# Nanobody mutants against a cyclophilin-like domain

The target is a cyclophilin-like domain-containing protein from the Terrabacteria group.

Target sequence: MKLYINDTLVPVIWEDNASTRSLMEDVSEGDMVISMSRYGGNEQVGSLRKQYRSNDKQMTTHNGDIVLYNSNNLVVFYGSNSWAYTKLGKIDLPEQEVTDLLSNEDVIITIKK

Starting nanobody, numbered sequentially along the chain: EVQLVESGGRLVRTGGSLRLSCAASGFTSSIDDVGWFRQAPGKEREVVAAIQVGNGSTWHADSVKGRFTISRDNAKNTVYLQMNSLKPEDTAVYYCAARVEPGSGEEGFTYWGQGTQVTVSS

A model of the two together, with the target as the first chain:
Amino acid sequence: MKLYINDTLVPVIWEDNASTRSLMEDVSEGDMVISMSRYGGNEQVGSLRKQYRSNDKQMTTHNGDIVLYNSNNLVVFYGSNSWAYTKLGKIDLPEQEVTDLLSNEDVIITIKK
Amino acid sequence: EVQLVESGGRLVRTGGSLRLSCAASGFTSSIDDVGWFRQAPGKEREVVAAIQVGNGSTWHADSVKGRFTISRDNAKNTVYLQMNSLKPEDTAVYYCAARVEPGSGEEGFTYWGQGTQVTVSS
Repeated sequence: MKLYINDTLVPVIWEDNASTRSLMEDVSEGDMVISMSRYGGNEQVGSLRKQYRSNDKQMTTHNGDIVLYNSNNLVVFYGSNSWAYTKLGKIDLPEQEVTDLLSNEDVIITIKK
Repeated sequence: EVQLVESGGRLVRTGGSLRLSCAASGFTSSIDDVGWFRQAPGKEREVVAAIQVGNGSTWHADSVKGRFTISRDNAKNTVYLQMNSLKPEDTAVYYCAARVEPGSGEEGFTYWGQGTQVTVSS
């Protein structure tokens, strides 16, 4: 799966789990476009418009983490939070580059096959 | 509007147990999470436990993990905090709060109950 923040392709190390496999199935049928909003100075969050399979675990997230929240929200971190999530992946960029991509405006995330 | 009413706070002895209740009413379909927070005198309010309404997933602070359990009765729009093995350090006002905005941080908890006092004696 390829992840774009606005028009910028970013490298992601994806988890291999039931959630990411379900996302890949949907992305194989068409690009997934998610309107994100900044929240709490730590994250971008956007609705996936359906419930996905999840296996939530209590965790502390870090810059670049990509998680499923409440089975129906995509969350991408440029900060940290401690909550129950399903890990989906991590952006493979230096922390400052992740912060620059995510902290300055609400972004559009596109996920393509 | 979401309205939250806590109940069950009281004086208990160290090692004792107590169950707090949080009844939600109003536009409860907009609630993403319900959380229990506490504030001891002279300390900042801290989140103790939370439950995601959509999937039932729970979160507990390290200081209470294994002793406190959050749960929800969907039929009654009621969230509980079961508190076991109580310590004097658990003495605080306990608040129920609801998150109705997207996001997973503490800042989205915009509806709050009045609080219920829990006092744990030596």

All structures and outcomes here reflect how a computational model sees the interface, and none comes from a laboratory measurement.

## 1. Phe109→Tyr

The starting design is the first parent, the design a mutant is built on and must beat to replace. Its CDR3 residue Phe109 rests against target Trp83. What does adding a hydroxyl to the ring do?

Result: Predicted affinity decreases sharply, and the mutant cannot be placed reliably on the target. The hydroxyl may lack room, or a hydrogen-bond partner, beside Trp83.

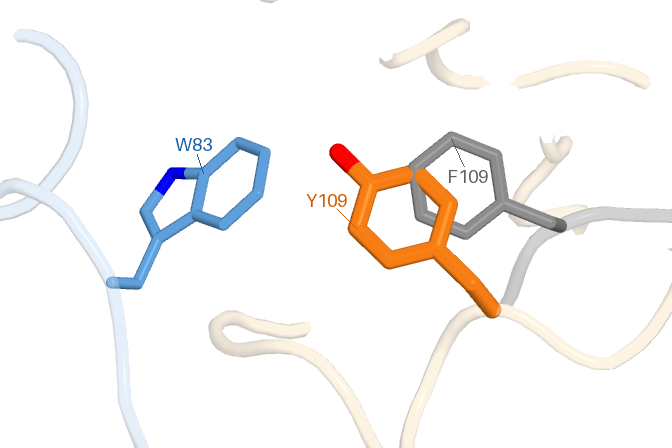
Phe109→Tyr beside target Trp83, with the old side chain in gray, the new one in orange and the target in blue. These views use one predicted model apiece and draw its polar contacts as dashes; the discussion ignores those that don't recur across predictions.

## 2. Pro102→Trp

Pro102 in CDR3 only grazes target Tyr39 and Val45. How does a large aromatic residue fare here?

Result: The mutation is predicted to be strongly deleterious, with no dependable binding mode. Proline may hold the loop in shape, or the indole may simply be too big for the space.

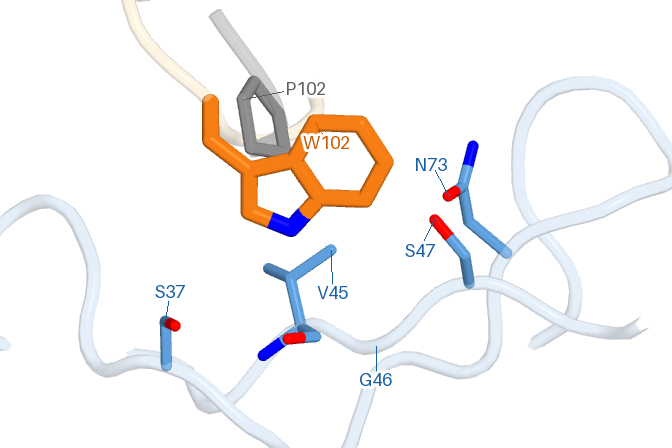
Pro102→Trp with target Ser37, Val45, Gly46, Ser47 and Asn73.

## 3. Ala50→Ile + Ser57→Met

In CDR2, Ala50 lies against target Trp83, while Ser57 touches and hydrogen-bonds to target Asp56. What happens when both become larger and more hydrophobic?

Result: Predicted affinity decreases greatly, and the modelled complex is uncertain. Methionine cannot replace serine's hydroxyl and isoleucine may crowd Trp83, so either mutation could be responsible.

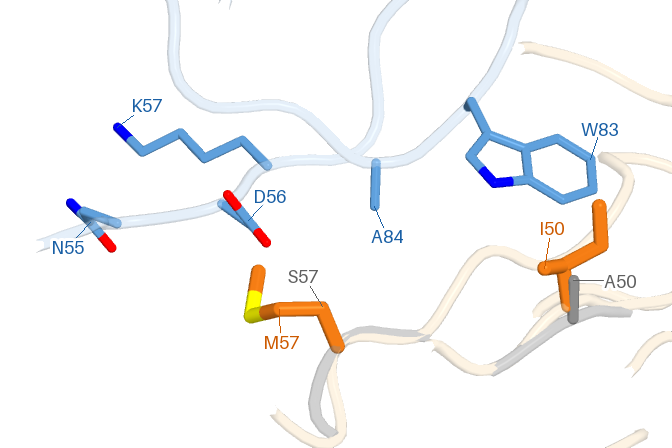
Ala50→Ile + Ser57→Met overlaid on the parent's pose, near target Asp56, Lys57, Trp83 and Ala84.

## 4. Asp33→Met + Gly103→Phe

Asp33 in CDR1 hydrogen-bonds to target Tyr69 and Trp83 and also leans on Tyr69. Gly103 in CDR3 skims target Tyr39, Glu43, Val45 and Tyr69. How do two nonpolar replacements compare?

Result: The pair is predicted to be highly deleterious. No trustworthy pose emerges, perhaps because the carboxylate's hydrogen bonds are gone or because the loop has no room for a phenyl ring.

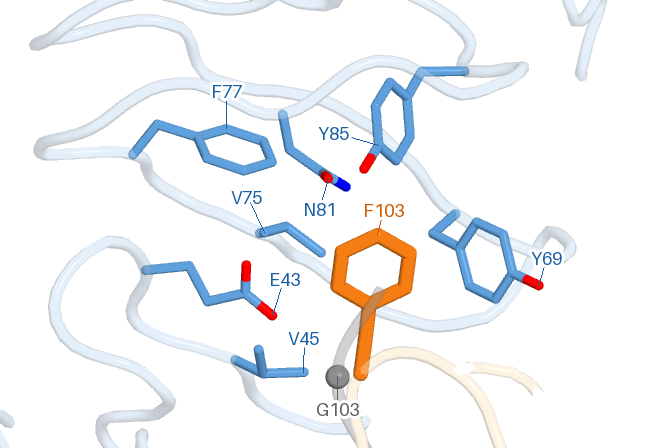
Gly103→Phe among target residues including Glu43, Val45, Tyr69 and Phe77.

## 5. Gly54→Asn + Ser57→Asn

In CDR2, the Gly54 backbone hydrogen-bonds to target Asn70, and Ser57 bonds to target Asp56. What is the effect of an amide side chain at each position?

Result: There is a large decrease in predicted affinity, and the binder's placement is unresolved. Asparagine can form hydrogen bonds, but this loop may depend on glycine's backbone freedom or serine's shorter reach.

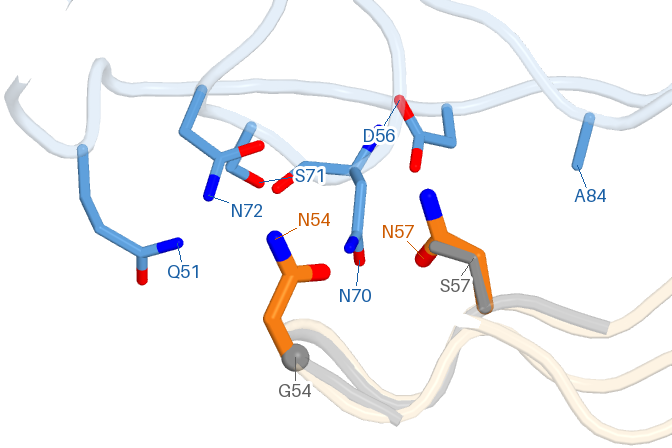
Gly54→Asn + Ser57→Asn superimposed on the parent's pose, near target Gln51, Asp56, Asn70 and Ser71.

## 6. Gly108→Met

Gly108 in CDR3 makes a backbone hydrogen bond to target Tyr39. Does giving it a side chain matter?

Result: Predicted affinity decreases steeply, leaving no reliable contacts to inspect. Methionine has the same backbone bonding groups, so the cause may be crowding or a loop conformation that favors glycine.

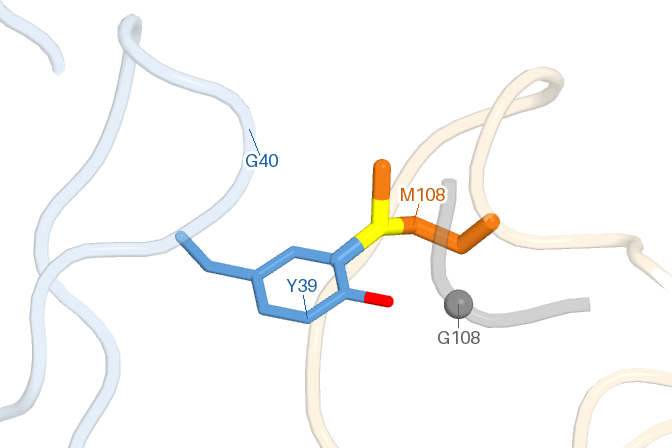
Gly108→Met beside target Tyr39 and Gly40.

## 7. Arg99→Tyr + Ser104→Glu

In CDR3, Arg99 hydrogen-bonds to target Tyr39 and Tyr69. Ser104 nestles against target Tyr69 and Tyr85, bonding to target Glu43 and Tyr85 through its hydroxyl and to Glu43 and Asn81 through its backbone. What follows from replacing both?

Result: This mutant is predicted to be strongly deleterious and has no well-defined pose. Repulsion between the new glutamate and target Glu43 is plausible, though losing arginine could also contribute.

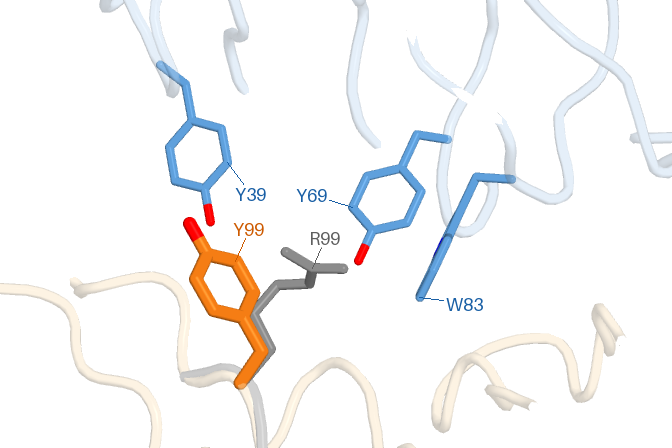
Arg99→Tyr overlaid on the parent's pose, with target Tyr39, Tyr69 and Trp83.

## 8. Trp59→Ile + Arg99→Tyr

Trp59 in CDR2 lies across target Gln58, Ser82 and Trp83, and Arg99 bonds to target Tyr39 and Tyr69. How does Tyr99 fare alongside a smaller residue at 59?

Result: Predicted affinity decreases far below the parent's, with no credible complex. Isoleucine probably covers less surface than tryptophan. Tyr99 is also suspect, being shared with mutant 7, but it is never tested alone.

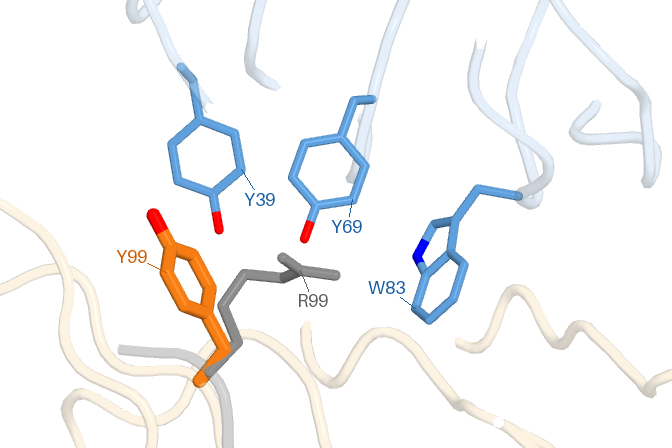
Arg99→Tyr from this mutant, placed on the parent's pose near target Tyr39, Tyr69 and Trp83.

## 9. Gly103→Met + Glu107→Phe

Both CDR3 positions make only glancing contact, Gly103 with target Tyr39, Glu43, Val45 and Tyr69, and Glu107 with target Tyr39 and Gly40. What does extra hydrophobic surface do?

Result: Predicted affinity decreases. The binder adopts a different pose, in which Phe107 meets target Arg38 and Met103 has no consistent partner. The added bulk may not fit the original arrangement.

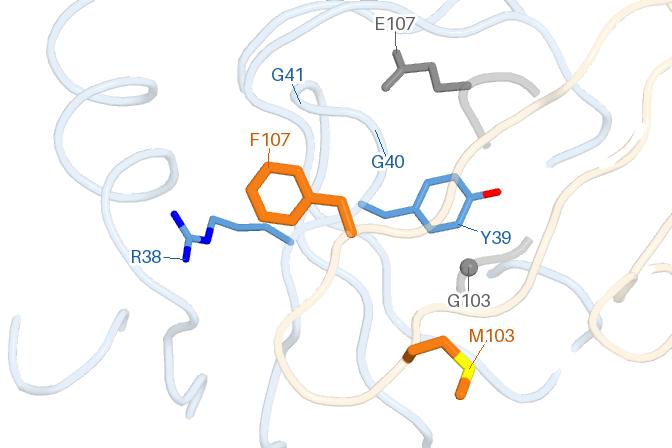
Gly103→Met + Glu107→Phe near target Arg38, Tyr39, Gly40 and Gly41, with the parent overlaid on the mutant's pose.

## 10. Gln52→Tyr + Thr58→Ile

In CDR2, Gln52 sits against target Tyr69 and Asn70 and hydrogen-bonds to the target backbone at Asn70 and Ala84. Thr58 brushes target Gln58 and Ala84. How does a less polar pair perform?

Result: The combination is predicted to be severely deleterious, and its pose is unreliable. A rigid ring probably cannot reproduce glutamine's bridge between backbone groups, although Ile58 may share the blame.

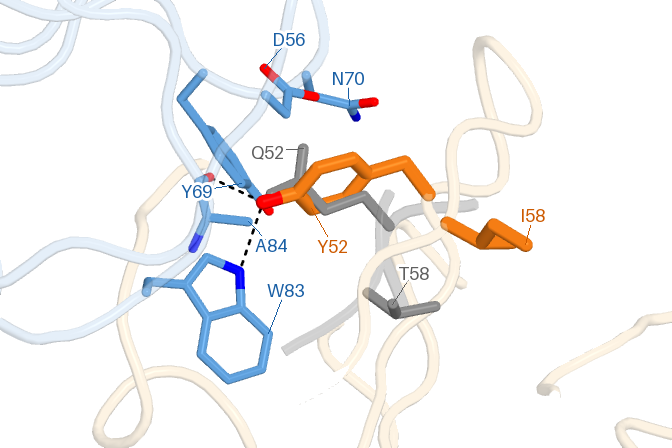
Gln52→Tyr + Thr58→Ile with target Asp56, Tyr69, Asn70, Trp83 and Ala84.

## 11. Asp32→Tyr

Asp32 in CDR1 just reaches target Asn70. What happens when this small acid becomes an aromatic residue?

Result: Predicted affinity increases, and this mutant becomes the parent. Tyr32 makes only light contact with target Asn70 and Asn73, so the contacts do not explain the gain. Removing a negative charge from the interface edge might help.

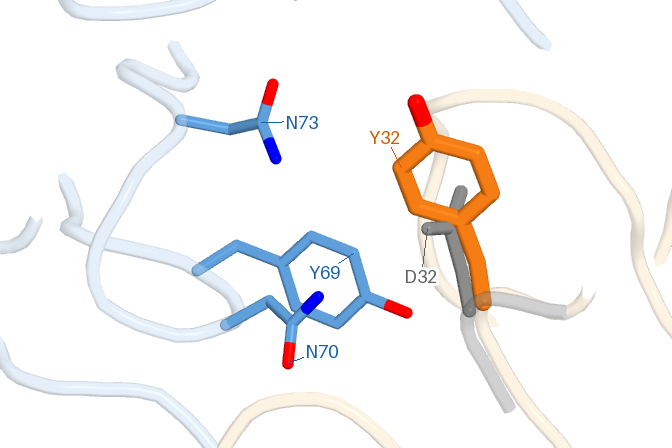
Asp32→Tyr beside target Tyr69, Asn70 and Asn73.

## 12. Asp33→Trp

In the parent carrying Tyr32, neighboring Asp33 hydrogen-bonds to target Tyr69. What does a second acid-to-aromatic exchange in CDR1 do?

Result: Predicted affinity decreases sharply, and no convincing pose remains. Together with mutant 4, this suggests that position 33 needs a short hydrogen-bond acceptor and accommodates hydrophobic bulk poorly.

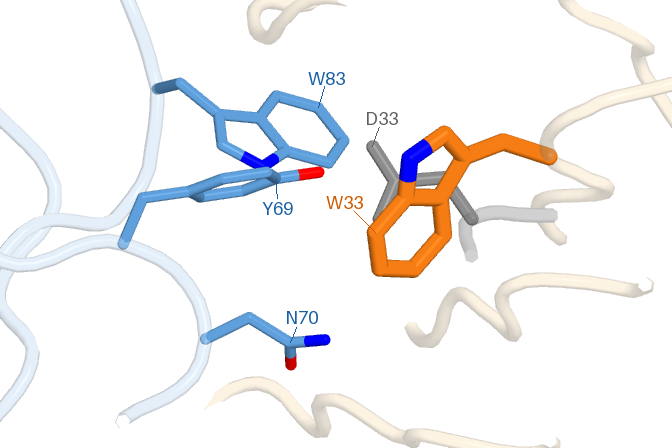
Asp33→Trp with target Tyr69, Asn70 and Trp83.

## 13. Arg99→Lys + Glu101→Ile

In this parent's CDR3, Arg99 hydrogen-bonds to target Tyr39, and Glu101 rests on the same residue. How do a slimmer cation and a branched hydrophobe compare?

Result: The pair is predicted to be beneficial and joins Tyr32 in the new parent. Lys99 hydrogen-bonds to target Tyr69, Ile101 lies against Tyr39, and binder Glu106 gains contact with target Trp83. Isoleucine may suit an aromatic neighbor better than glutamate does, while lysine preserves the positive charge, but the two effects cannot be separated.

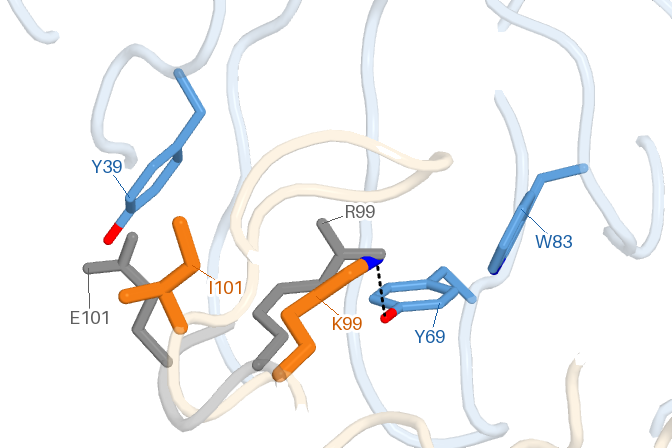
Arg99→Lys + Glu101→Ile with target Tyr39, Tyr69 and Trp83.

## 14. Tyr32→Arg + Gly54→Lys

Binder Tyr32 now leans on target Tyr69 and makes a backbone hydrogen bond to target Asn70. The backbone of binder Gly54 bonds to target Gln51 and Asn70. What do two long, positive side chains do?

Result: The mutations are predicted to be deleterious. Arg32 keeps the backbone bond but loses the Tyr69 packing, and Lys54 merely grazes target Gln51, Asn70 and Asn72. Elsewhere, binder Trp59 gains a hydrogen bond to target Ser82, but Asp33 and Glu106 lose their packing against target Trp83, and Ser104 loses its backbone bond to target Asn81. The disturbance seems to spread across the interface.

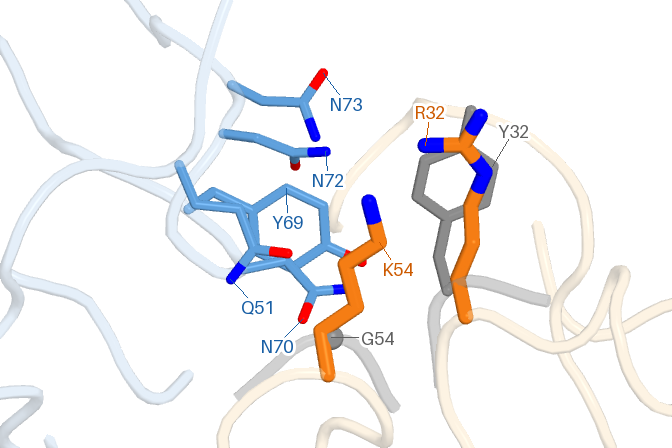
Tyr32→Arg + Gly54→Lys near target Gln51, Tyr69, Asn70, Asn72 and Asn73.

## 15. Gly54→Phe + Ser104→Arg

Binder Gly54 hydrogen-bonds to target Gln51 and Asn70, and Ser104 to target Glu43, Asn81 and Tyr85. What is the effect of enlarging both, with a positive charge near Glu43?

Result: A large decrease in predicted affinity follows, and the binding mode is uncertain. Any attraction to Glu43 is probably outweighed by crowding or backbone strain at one or both positions.

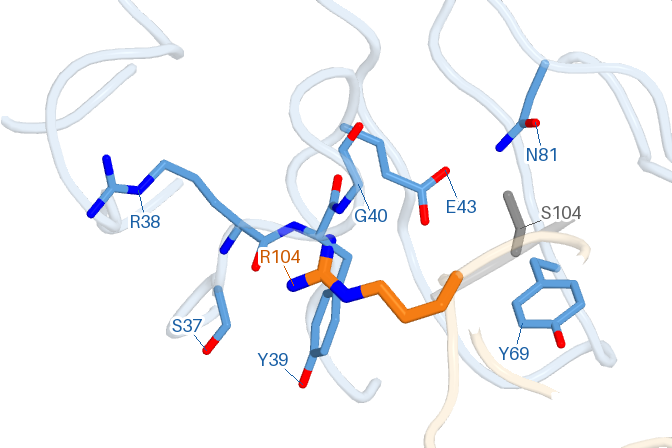
Ser104→Arg overlaid on the parent's pose, among target residues including Tyr39, Glu43, Tyr69 and Asn81.

## 16. Trp59→Asp + Glu107→Thr

Binder Trp59 covers target Gln58 and Trp83, while Glu107 lightly touches target Gly40. How does the interface respond to two shorter polar residues?

Result: This pair is predicted to be highly deleterious, with no settled pose. Loss of the broad indole is the likelier cause and would also fit mutant 8, though neither mutant isolates it.

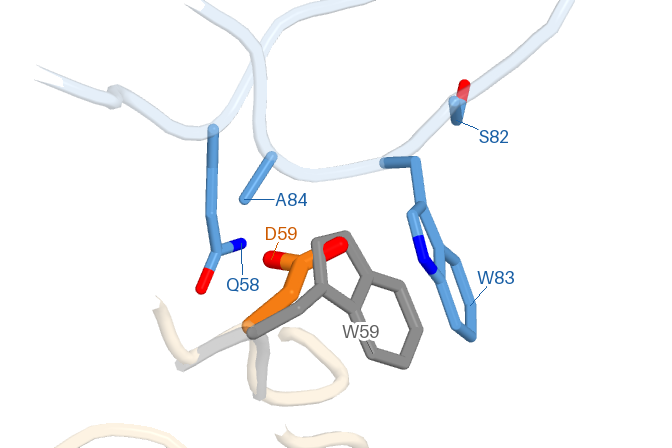
Trp59→Asp superimposed on the parent's pose, with target Gln58, Ser82, Trp83 and Ala84.

## 17. Lys99→Trp + Gly103→Val

In CDR3, Lys99 hydrogen-bonds to target Tyr69, and Gly103 passes close to target Tyr39, Glu43, Val45 and Tyr69. How do hydrophobic residues fare in these partly aromatic surroundings?

Result: Predicted affinity decreases greatly, and the complex cannot be modelled with confidence. Tryptophan removes the positive charge and valine may restrict the loop. Either explanation fits the earlier mutants at these positions.

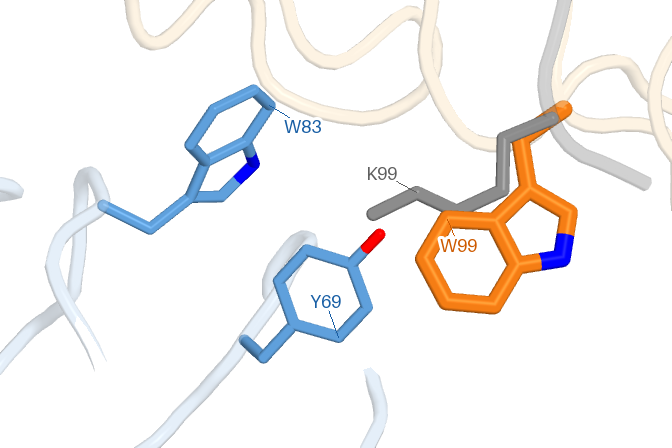
Lys99→Trp placed on the parent's pose, beside target Tyr69 and Trp83.

## 18. Ser104→Tyr

Binder Ser104 contacts target Tyr69 and Tyr85 and hydrogen-bonds to target Glu43, Asn81 and Tyr85. What happens when its hydroxyl moves to the end of an aromatic ring?

Result: The mutation is predicted to be strongly deleterious and yields no dependable pose. Tyrosine's hydroxyl probably reaches too far to make serine's bonds. A size limit would also fit the glutamate and arginine mutants.

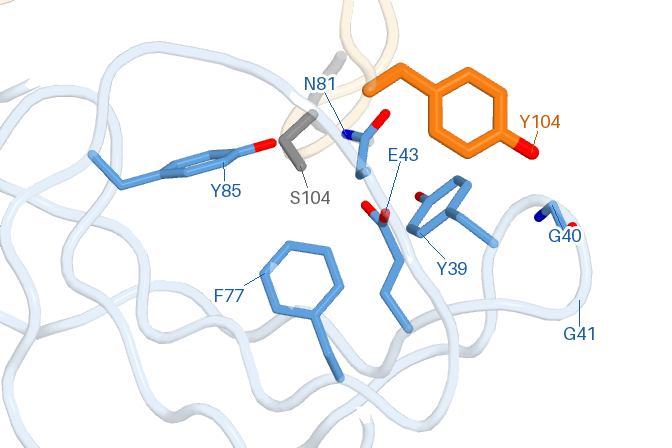
Ser104→Tyr among target residues including Tyr39, Glu43, Phe77, Asn81 and Tyr85.

## The best design and what the predictions favor

Mutant 13, carrying Asp32→Tyr + Arg99→Lys + Glu101→Ile, ranks best overall. Its interface is confidently modelled, and its predicted affinity is far above that of the starting design.

Final sequence: EVQLVESGGRLVRTGGSLRLSCAASGFTSSIYDVGWFRQAPGKEREVVAAIQVGNGSTWHADSVKGRFTISRDNAKNTVYLQMNSLKPEDTAVYYCAAKVIPGSGEEGFTYWGQGTQVTVSS

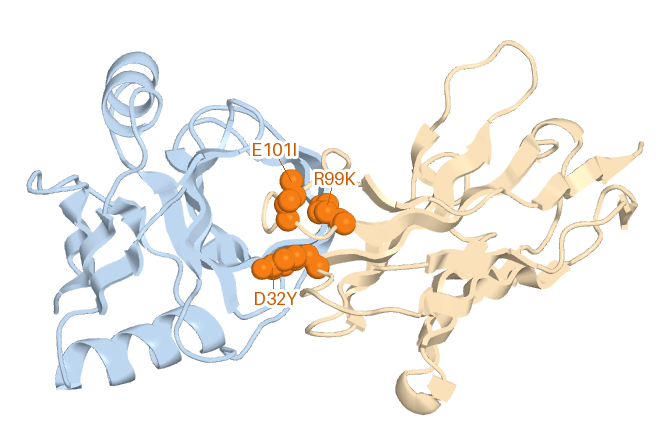
The final complex, with the target in pale blue, the binder in pale orange and the side chains of Tyr32, Lys99 and Ile101 as orange spheres.

The predictions favor a binder that fits closely around the target's aromatic residues. Target Trp83 is surrounded by binder Val47, Ala50, Trp59 and Phe109, along with Asp33 and Glu106, and even an added hydroxyl at 109 is disfavored. Target Tyr69 hydrogen-bonds with a short acid at binder position 33 and a flexible cation at 99, and contacts the aromatic Tyr32. Target Tyr39 is met by the binder's nonpolar Ile101 and Pro102.

Around these contacts, the predictions favor polar groups with the appropriate reach. Binder Ser104 bonds to target Glu43, Asn81 and Tyr85. In CDR2, Gln52, Gly54, Asn55 and Ser57 together bond to target Gln51, Asp56, Asn70, Ser71 and Ala84.

Single mutations argue against bulky replacements for binder Asp33, Pro102, Ser104 and Gly108. Paired mutations argue, less directly, against enlarging Gly54 or Gly103, shrinking Trp59, or placing an aromatic ring at 99. Both predicted gains include replacing an acid that makes no hydrogen bond to the target with a more hydrophobic residue, while leaving the small loop residues in place.